The surface covered by this antibody Fv was a largely helical face of a YlbF family regulator, where a stretch rich in acidic and polar side chains lay beside a more hydrophobic patch. All structures and binding effects described here were inferred by computation, not observed in experiments.

Target sequence: MLYTEEIFECIEGAEHINMMLKHSSAYHEYRDSYIEIEQNKEVQQLKRDFLKIKIQYEEVQRFGRYHPDYTKIMMETRKRKKAYDMHPLVVLFKQKETQLQQLLDEIITIVAHAISNEAKVERGNPFFVDHVCSSGCGCS

Starting Fv: VH: EVKLEESGGGLVQPGGSMKLSCAASGFTFSEVFMDWVRQSPEKGLEWVAEILNKKNNYAIHYAESVKGRFTVSRDDSKSSVYLQMNSLRAEDTGIYYCSGGLLAYWGQGTLVTVSA VL: QVVLTQSPGIMSASPGEKVTITCSASSSVTRMYWFQQKPGTSPKLWIYSTSALVSGVPARFRGSGSGTSYSLTISRMEAEDAATYYCQQKSRGIVTFGGGTKLEIK

Folding the sequences together gives this model.
Amino acid sequence: MLYTEEIFECIEGAEHINMMLKHSSAYHEYRDSYIEIEQNKEVQQLKRDFLKIKIQYEEVQRFGRYHPDYTKIMMETRKRKKAYDMHPLVVLFKQKETQLQQLLDEIITIVAHAISNEAKVERGNPFFVDHVCSSGCGCS
Amino acid sequence: EVKLEESGGGLVQPGGSMKLSCAASGFTFSEVFMDWVRQSPEKGLEWVAEILNKKNNYAIHYAESVKGRFTVSRDDSKSSVYLQMNSLRAEDTGIYYCSGGLLAYWGQGTLVTVSA
Amino acid sequence: QVVLTQSPGIMSASPGEKVTITCSASSSVTRMYWFQQKPGTSPKLWIYSTSALVSGVPARFRGSGSGTSYSLTISRMEAEDAATYYCQQKSRGIVTFGGGTKLEIK
Repeated sequence: MLYTEEIFECIEGAEHINMMLKHSSAYHEYRDSYIEIEQNKEVQQLKRDFLKIKIQYEEVQRFGRYHPDYTKIMMETRKRKKAYDMHPLVVLFKQKETQLQQLLDEIITIVAHAISNEAKVERGNPFFVDHVCSSGCGCS
Repeated sequence: EVKLEESGGGLVQPGGSMKLSCAASGFTFSEVFMDWVRQSPEKGLEWVAEILNKKNNYAIHYAESVKGRFTVSRDDSKSSVYLQMNSLRAEDTGIYYCSGGLLAYWGQGTLVTVSA
Repeated sequence: QVVLTQSPGIMSASPGEKVTITCSASSSVTRMYWFQQKPGTSPKLWIYSTSALVSGVPARFRGSGSGTSYSLTISRMEAEDAATYYCQQKSRGIVTFGGGTKLEIK
């Protein structure tokens, strides 16, 4: 890897964005909701119950419908997953996780568009020739 | 059954020091965040300090009113949390509660009186 | 830090009456917690994460709100509901409480 001044500046820029993200309200709301789940006895019990059946679920998937307990384990897995997913703290966490993911996606999109625009300006550069499919550049 | 029991309260002169203890049982102490909260007629409920678990590097937060004077600590092997209070003032008077699990569990409290 | 202002400071309600206690935050918070305290006892977590009732809390209690405005509602006051109620928030590791609302039975 060539260590040019431009490469070091890009790395420092990415580290700076990460620091700004960790100070954002989106990050703190995500972090706080995660901590609340971690500290809640009821949610932790629901999580343990789901993880126990998940082991049996993975065994059922290997055998498929011929497993003696196929229907029972599939239905119990769905029941326990729903019980966990519908807990108010888990609902809140998924909302904050989605909010943070949307912010991250916006940042990635900005970077991708800047790169694509530079590639178009430097048309004829072999390194950027035939950029056909990248996130956010006409392939979706 | 979750139990939290505070001890170490009493009468102390302004500028003095006191150490509170809280013994816990009925839950996995090493995984639970622990807090100190105090109560007085003048100020109502006032959060004092928090100490997180090992997974979160035992991070500590203090209320501004006690920062630099109070030190929270925990001993997971004894299922206990402590509050060292130094340079005590009259406004530190109140009932001190040990609490855990983001204030889901509470002890009965121990009275601290700072009086000249 | 976030200042929580409860209203009213003291109120009375007759049995069966609807009760609403409000909690106003000086800046936006993502969730609110409510505590019930009776004389001579420690506070009890009553409502967590704005609207979730602690196990054993009667269904007549409801928590609601967002941003800077939150409330605790009792649909039909009962004598056992007479207590002091506190709102609480946690933001960036710092916890603050409201001043409390003393709810009395008429």

Binder residues are labelled HC (heavy chain) or LC (light chain), and unlabelled residues belong to the target. Numbering runs sequentially along each chain. Each variant was built on the baseline, the best design up to that point.

The first variant was HC F33V + LC S49P. HC Phe33, in CDR-H1, lay against Ile35 and Gln39 and hydrogen-bonded to Gln39 through its backbone, while LC Ser49, in CDR-L2, only grazed Glu36, Leu89 and Leu92. The variant was predicted to gain affinity and became the baseline. The valine gave up Ile35 but kept both Gln39 contacts, and the proline settled against Leu89. A nonpolar ring plausibly suited that leucine better than serine did, though either mutation could have driven the gain.

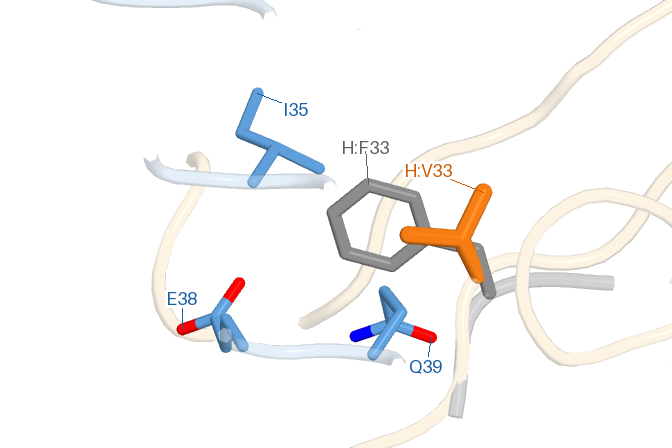
HC F33V with target Ile35, Glu38 and Gln39, colored as in all close-ups: old side chain gray, new one orange, target residues blue. Dashes in these pictures mark polar contacts in a single prediction; only those that persist from model to model count as bonds in the text.

HC V33T + LC G93L altered the valine on Gln39 and a CDR-L3 glycine that brushed Asp32. For this binder, the pair was predicted to hinder binding severely. No reliable bound structure emerged, so contacts could not explain the loss.

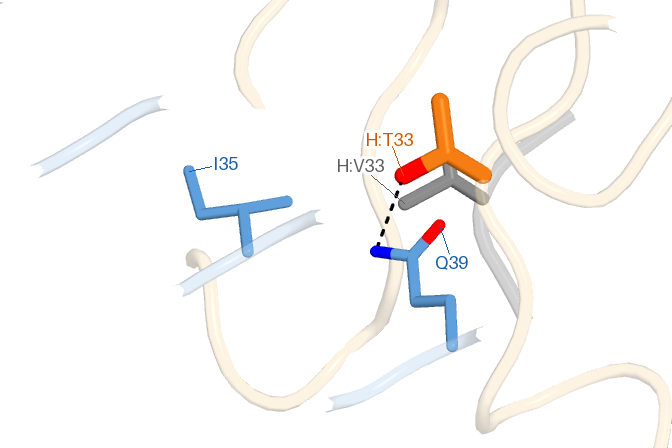
HC V33T with target Ile35 and Gln39.

In HC N53S + HC L102F, the CDR-H2 asparagine had hardly touched Glu38 and Gln39, whereas the CDR-H3 leucine rested on Ile35, Glu36 and Gln39. Set against the baseline, modelled binding was about the same, and the pair was not kept. The serine made no lasting contact, and the phenylalanine extended its reach to Asp32. That gain may have been offset elsewhere, as LC Arg31 lost a salt bridge to Glu29 and HC Asn56 a hydrogen bond to Glu38.

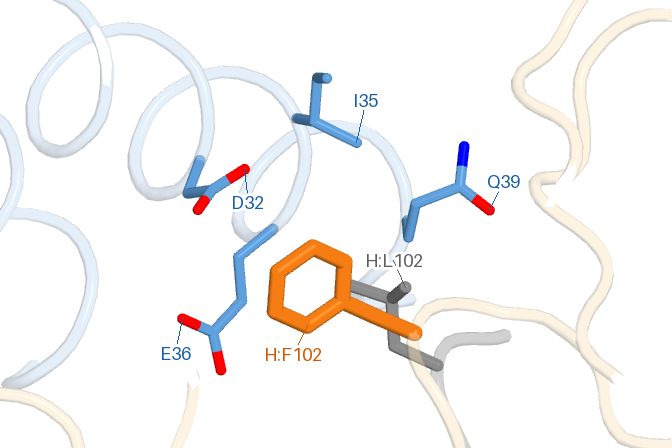
HC L102F with target Asp32, Ile35, Glu36 and Gln39.

HC V32M + HC L102R replaced the same leucine and a CDR-H1 valine that skimmed Gln39. The variant was expected to lose affinity. The methionine stayed peripheral, and the arginine kept Ile35 and Gln39 but left Glu36. Despite the acidic surroundings, a long charged side chain seemed a poor substitute for nonpolar packing.

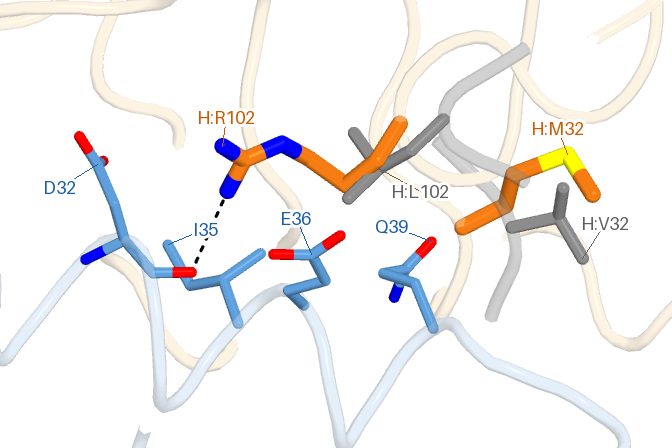
HC L102R and HC V32M with target Asp32, Ile35, Glu36 and Gln39.

HC V33N + HC L102P changed two residues that both leaned on Gln39. The computed effect was to hinder binding greatly, and the complex could not be modelled with confidence. Proline may have distorted CDR-H3, but no contacts were available to support that idea.

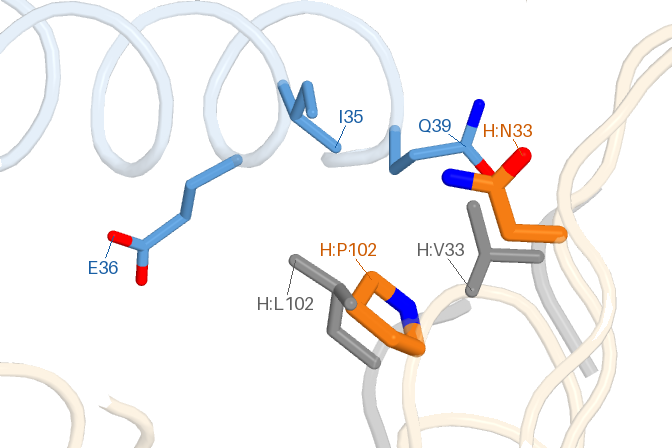
HC L102P and HC V33N with target Ile35, Glu36 and Gln39.

HC L102R + LC R31H paired the leucine replacement with a change in CDR-L1. LC Arg31 formed salt bridges with Glu29 and Glu36, hydrogen-bonded to the Glu29 backbone, and touched Asp32, Ser33 and Leu92. Predicted binding was inferior to the baseline's. The histidine retained only Leu92. HC Arg102 did form a salt bridge with Glu36 here, but that apparently could not replace the lost network.

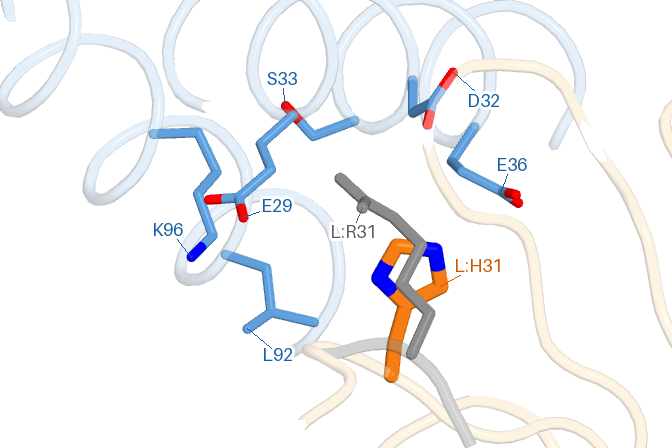
LC R31H with target Glu29, Asp32, Ser33, Glu36, Leu92 and Lys96.

HC V33N + LC T50I changed the valine on Gln39 and a CDR-L2 threonine at the fringe of Pro88 and Leu92. The variant was predicted to lose affinity. The asparagine preserved the Gln39 contacts and the isoleucine reached Val91 and Leu92, while HC Asn56 slipped off Ile35. These contacts offered no clear explanation.

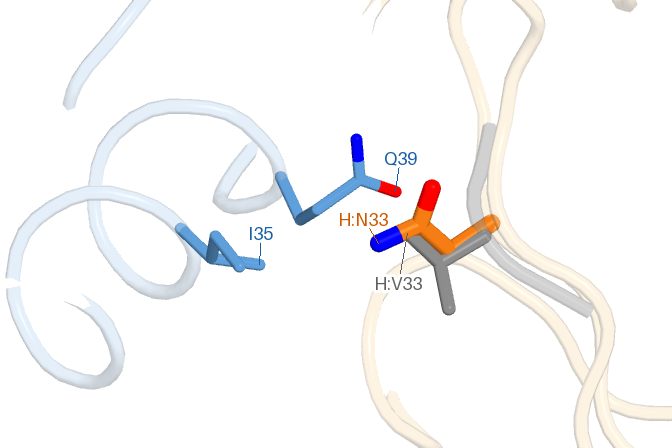
HC V33N with target Ile35 and Gln39.

In HC N56H + LC T30W, the CDR-H2 asparagine had touched Ile35 and hydrogen-bonded to Glu38, and the CDR-L1 threonine had contacted only Glu29. The pair was predicted to help binding and became the baseline. The histidine kept both interactions and added Tyr34. The tryptophan spread across Glu29, Asp32, Ser33, Leu92 and Lys96, although LC Arg31 lost its Glu29 salt bridge. Both rings covered more surface, a likely source of the shared gain.

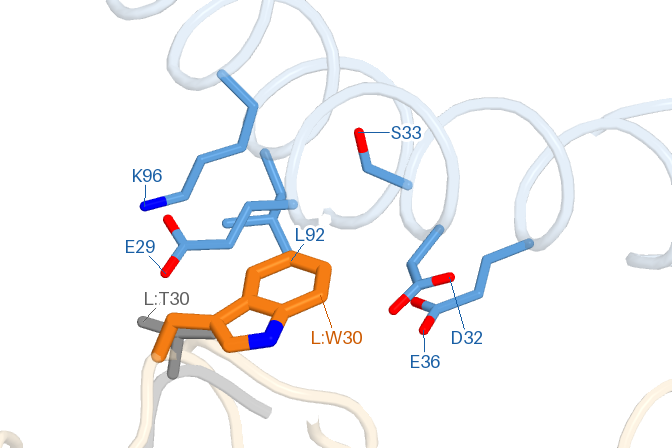
LC T30W with target Glu29, Asp32, Ser33, Glu36, Leu92 and Lys96.

HC V33N + LC R31N replaced the valine on Gln39 and the arginine, which now bridged to Glu36 and lay against Leu92. Compared with the new baseline, modelled binding was inferior. HC Asn33 held on to Gln39, but LC Asn31 kept only Leu92. A short, neutral side chain could not supply the salt bridge, which probably contributed.

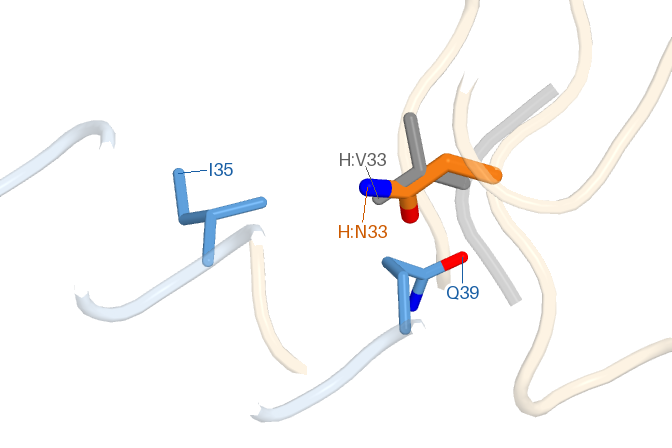
HC V33N with target Ile35 and Gln39.

HC H56A + LC Y48N removed two rings. The histidine engaged Tyr34, Ile35 and Glu38, while the framework tyrosine hydrogen-bonded to Asn40 and Glu42 and lay against Glu42, His87 and Leu89. The variant was expected to lose affinity. The alanine scarcely reached Ile35, and the asparagine kept just the Asn40 bond, so lost packing at both sites was a plausible cause.

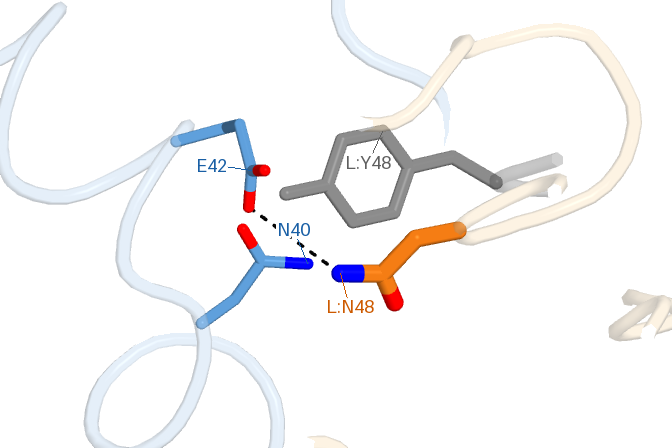
LC Y48N with target Asn40 and Glu42, the old binder superimposed on the new pose.

LC Y48V + LC K90V changed that tyrosine along with a CDR-L3 lysine that grazed Asp32. In the model, the pair hindered binding. LC Val90 remained marginal, LC Val48 made no stable contact, and LC Ser55 lost its hydrogen bonds to Glu42. Valine probably lacked both the reach and the hydroxyl that had served at LC position 48.

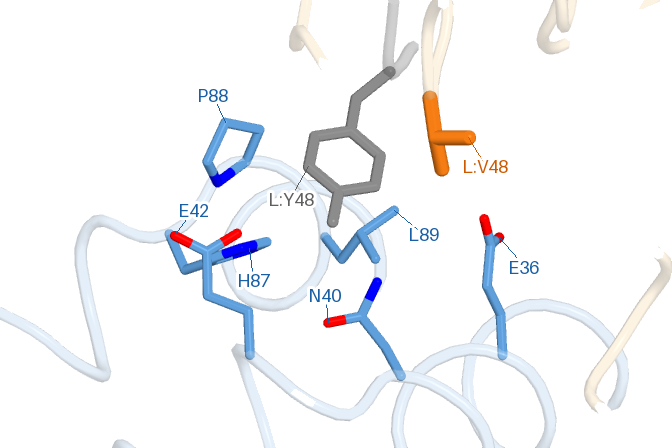
LC Y48V with target Glu36, Asn40, Glu42, His87, Pro88 and Leu89.

HC V32P + LC Y48W combined a change at the edge of Gln39 with another replacement of the framework tyrosine. Computed binding fell below the baseline's. The proline remained peripheral, and the tryptophan touched Asn40 and Leu89 without making either of the tyrosine's hydrogen bonds. Aromatic bulk alone seemed insufficient.

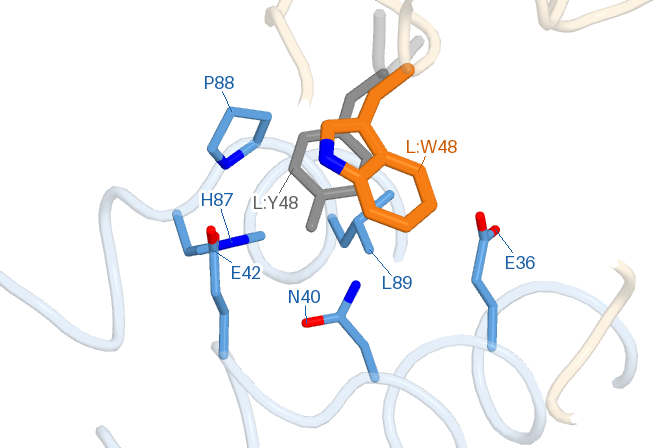
LC Y48W with target Glu36, Asn40, Glu42, His87, Pro88 and Leu89.

HC V33L + HC L102K altered the valine on Gln39 and the leucine spanning Ile35, Glu36 and Gln39. The variant was predicted to lose affinity. HC Leu33 added nothing to the valine's contacts, and the lysine left Ile35 without forming a salt bridge. As with arginine, the charge may have been costly to bury.

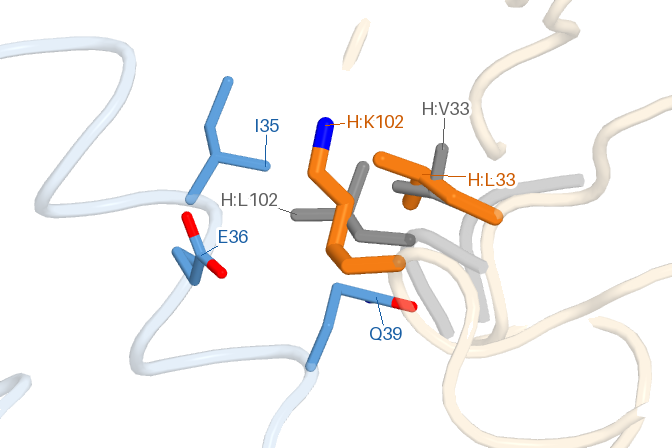
HC L102K and HC V33L with target Ile35, Glu36 and Gln39.

HC V33Q + HC G101Q changed the valine and a CDR-H3 glycine that only brushed Gln39. For this binder, the pair was expected to hinder binding. HC Gln33 added a hydrogen bond to Gln39, and HC Gln101 touched Gln39 and Asn40. However, HC Glu31 lost its backbone bond to Gln39 and HC Leu102 lost Ile35 and Gln39, suggesting that the glutamines crowded their neighbors.

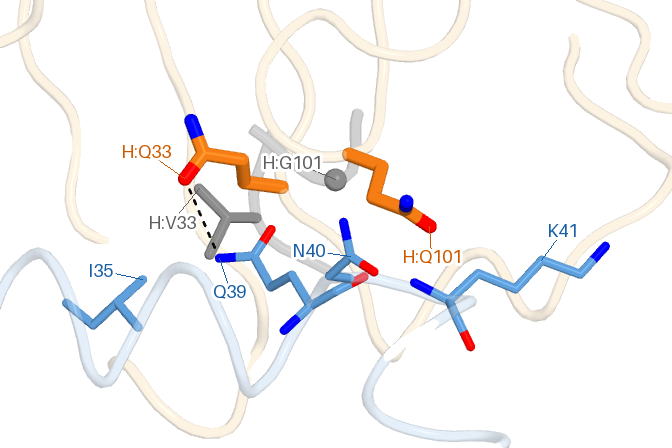
HC V33Q and HC G101Q with target Ile35, Gln39, Asn40 and Lys41.

HC H56D + LC R31Y replaced the histidine bonded to Glu38 and the arginine paired with Glu36. Against the baseline, predicted binding was inferior. The aspartate formed a salt bridge with the target's Arg31 but lost the histidine's packing and put negative charge beside Glu38. The tyrosine offered Glu36 only a hydrogen bond. Both changes probably matched this acidic surface less well.

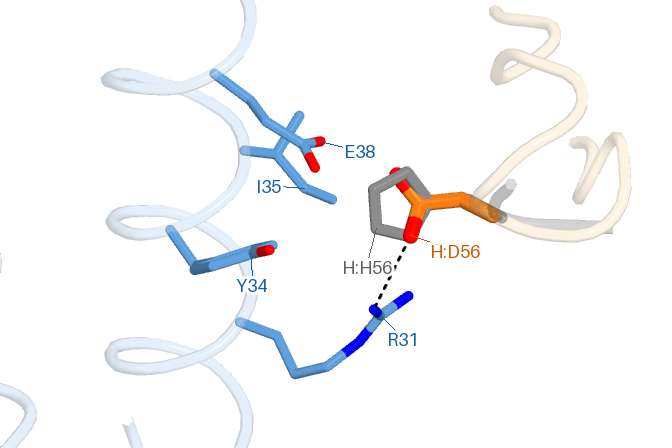
HC H56D with target Arg31, Tyr34, Ile35 and Glu38.

HC L102V + LC Y33T shortened the leucine on Ile35, Glu36 and Gln39, and a light-chain tyrosine that lay against and hydrogen-bonded to Glu36. The variant was predicted to gain affinity and became the baseline. The valine kept Glu36 and Gln39, while the threonine made no lasting contact. LC Tyr48 exchanged its bonds to Asn40 and Glu42 for one to Glu36, and LC Pro49 gained Pro88. The smaller side chains may have made room for this rearrangement.

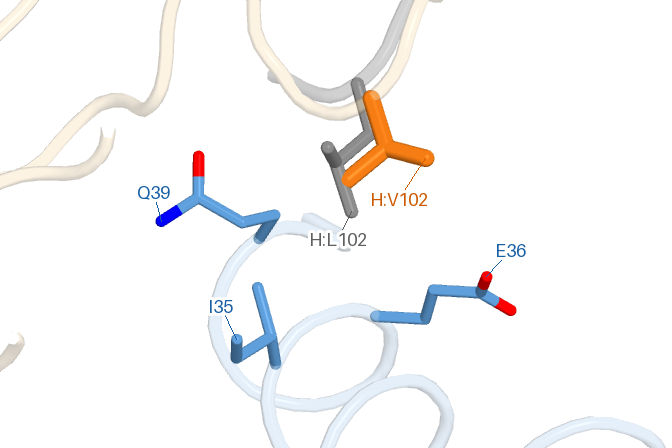
HC L102V with target Ile35, Glu36 and Gln39.

HC V33Y + LC W30Y changed the valine on Gln39 and the tryptophan stretching from Glu29 to Lys96. The pair was predicted to hinder binding severely. HC Tyr33 reached Ile35, but HC His56 lost both Ile35 and Tyr34, perhaps displaced by the new ring. LC Tyr30 hydrogen-bonded to the Ser33 backbone but no longer covered Asp32.

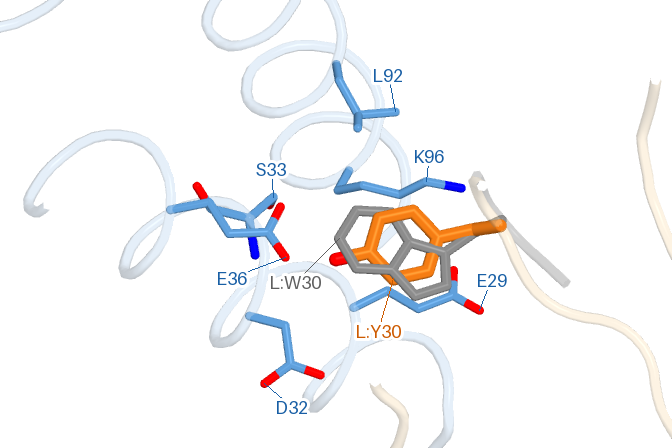
LC W30Y with target Glu29, Asp32, Ser33, Glu36, Leu92 and Lys96.

The best design overall carried HC F33V + HC N56H + HC L102V and LC T30W + LC Y33T + LC S49P. Its interface was modelled with confidence, and its predicted binding was far better than the starting antibody's.

Final Fv: VH: EVKLEESGGGLVQPGGSMKLSCAASGFTFSEVVMDWVRQSPEKGLEWVAEILNKKHNYAIHYAESVKGRFTVSRDDSKSSVYLQMNSLRAEDTGIYYCSGGVLAYWGQGTLVTVSA VL: QVVLTQSPGIMSASPGEKVTITCSASSSVWRMTWFQQKPGTSPKLWIYPTSALVSGVPARFRGSGSGTSYSLTISRMEAEDAATYYCQQKSRGIVTFGGGTKLEIK

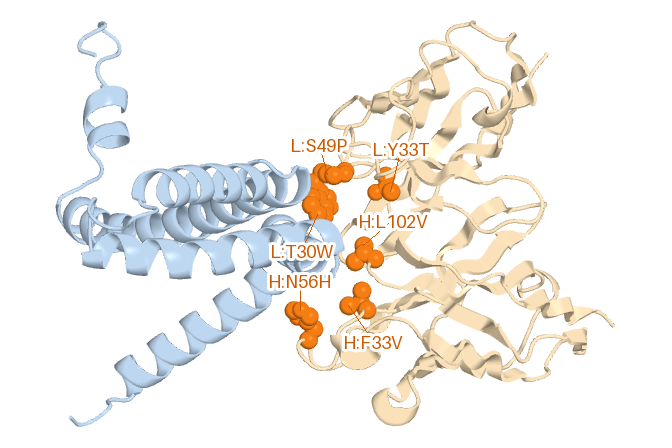
The final complex, with the target pale blue, the binder pale orange, and side chains that differ from the start as orange spheres.

Because mutations came in pairs, preferences at single positions remained inferences. Along the acidic helix, the predictions favored a compact valine at HC 33 against Gln39 and an uncharged, nonpolar residue at HC 102 against Glu36 and Gln39, with valine in the best design. They favored histidine at HC 56 to cover Tyr34 and Ile35 and bond to Glu38, beside the salt bridge from HC Lys55. In the light chain, they favored a broad tryptophan at LC 30, arginine at LC 31 to pair with Glu36, and proline at LC 49 on Pro88, Leu89 and Leu92. Tyrosine at LC 48 supplied both packing and a hydrogen bond, accompanied by a small threonine at LC 33.

The predictions disfavored polar or larger residues at HC 33, positive charge or proline at HC 102, negative charge beside Glu38, and every tested replacement of LC Arg31 or LC Tyr48. Added contacts tended to look less useful when neighboring residues lost theirs.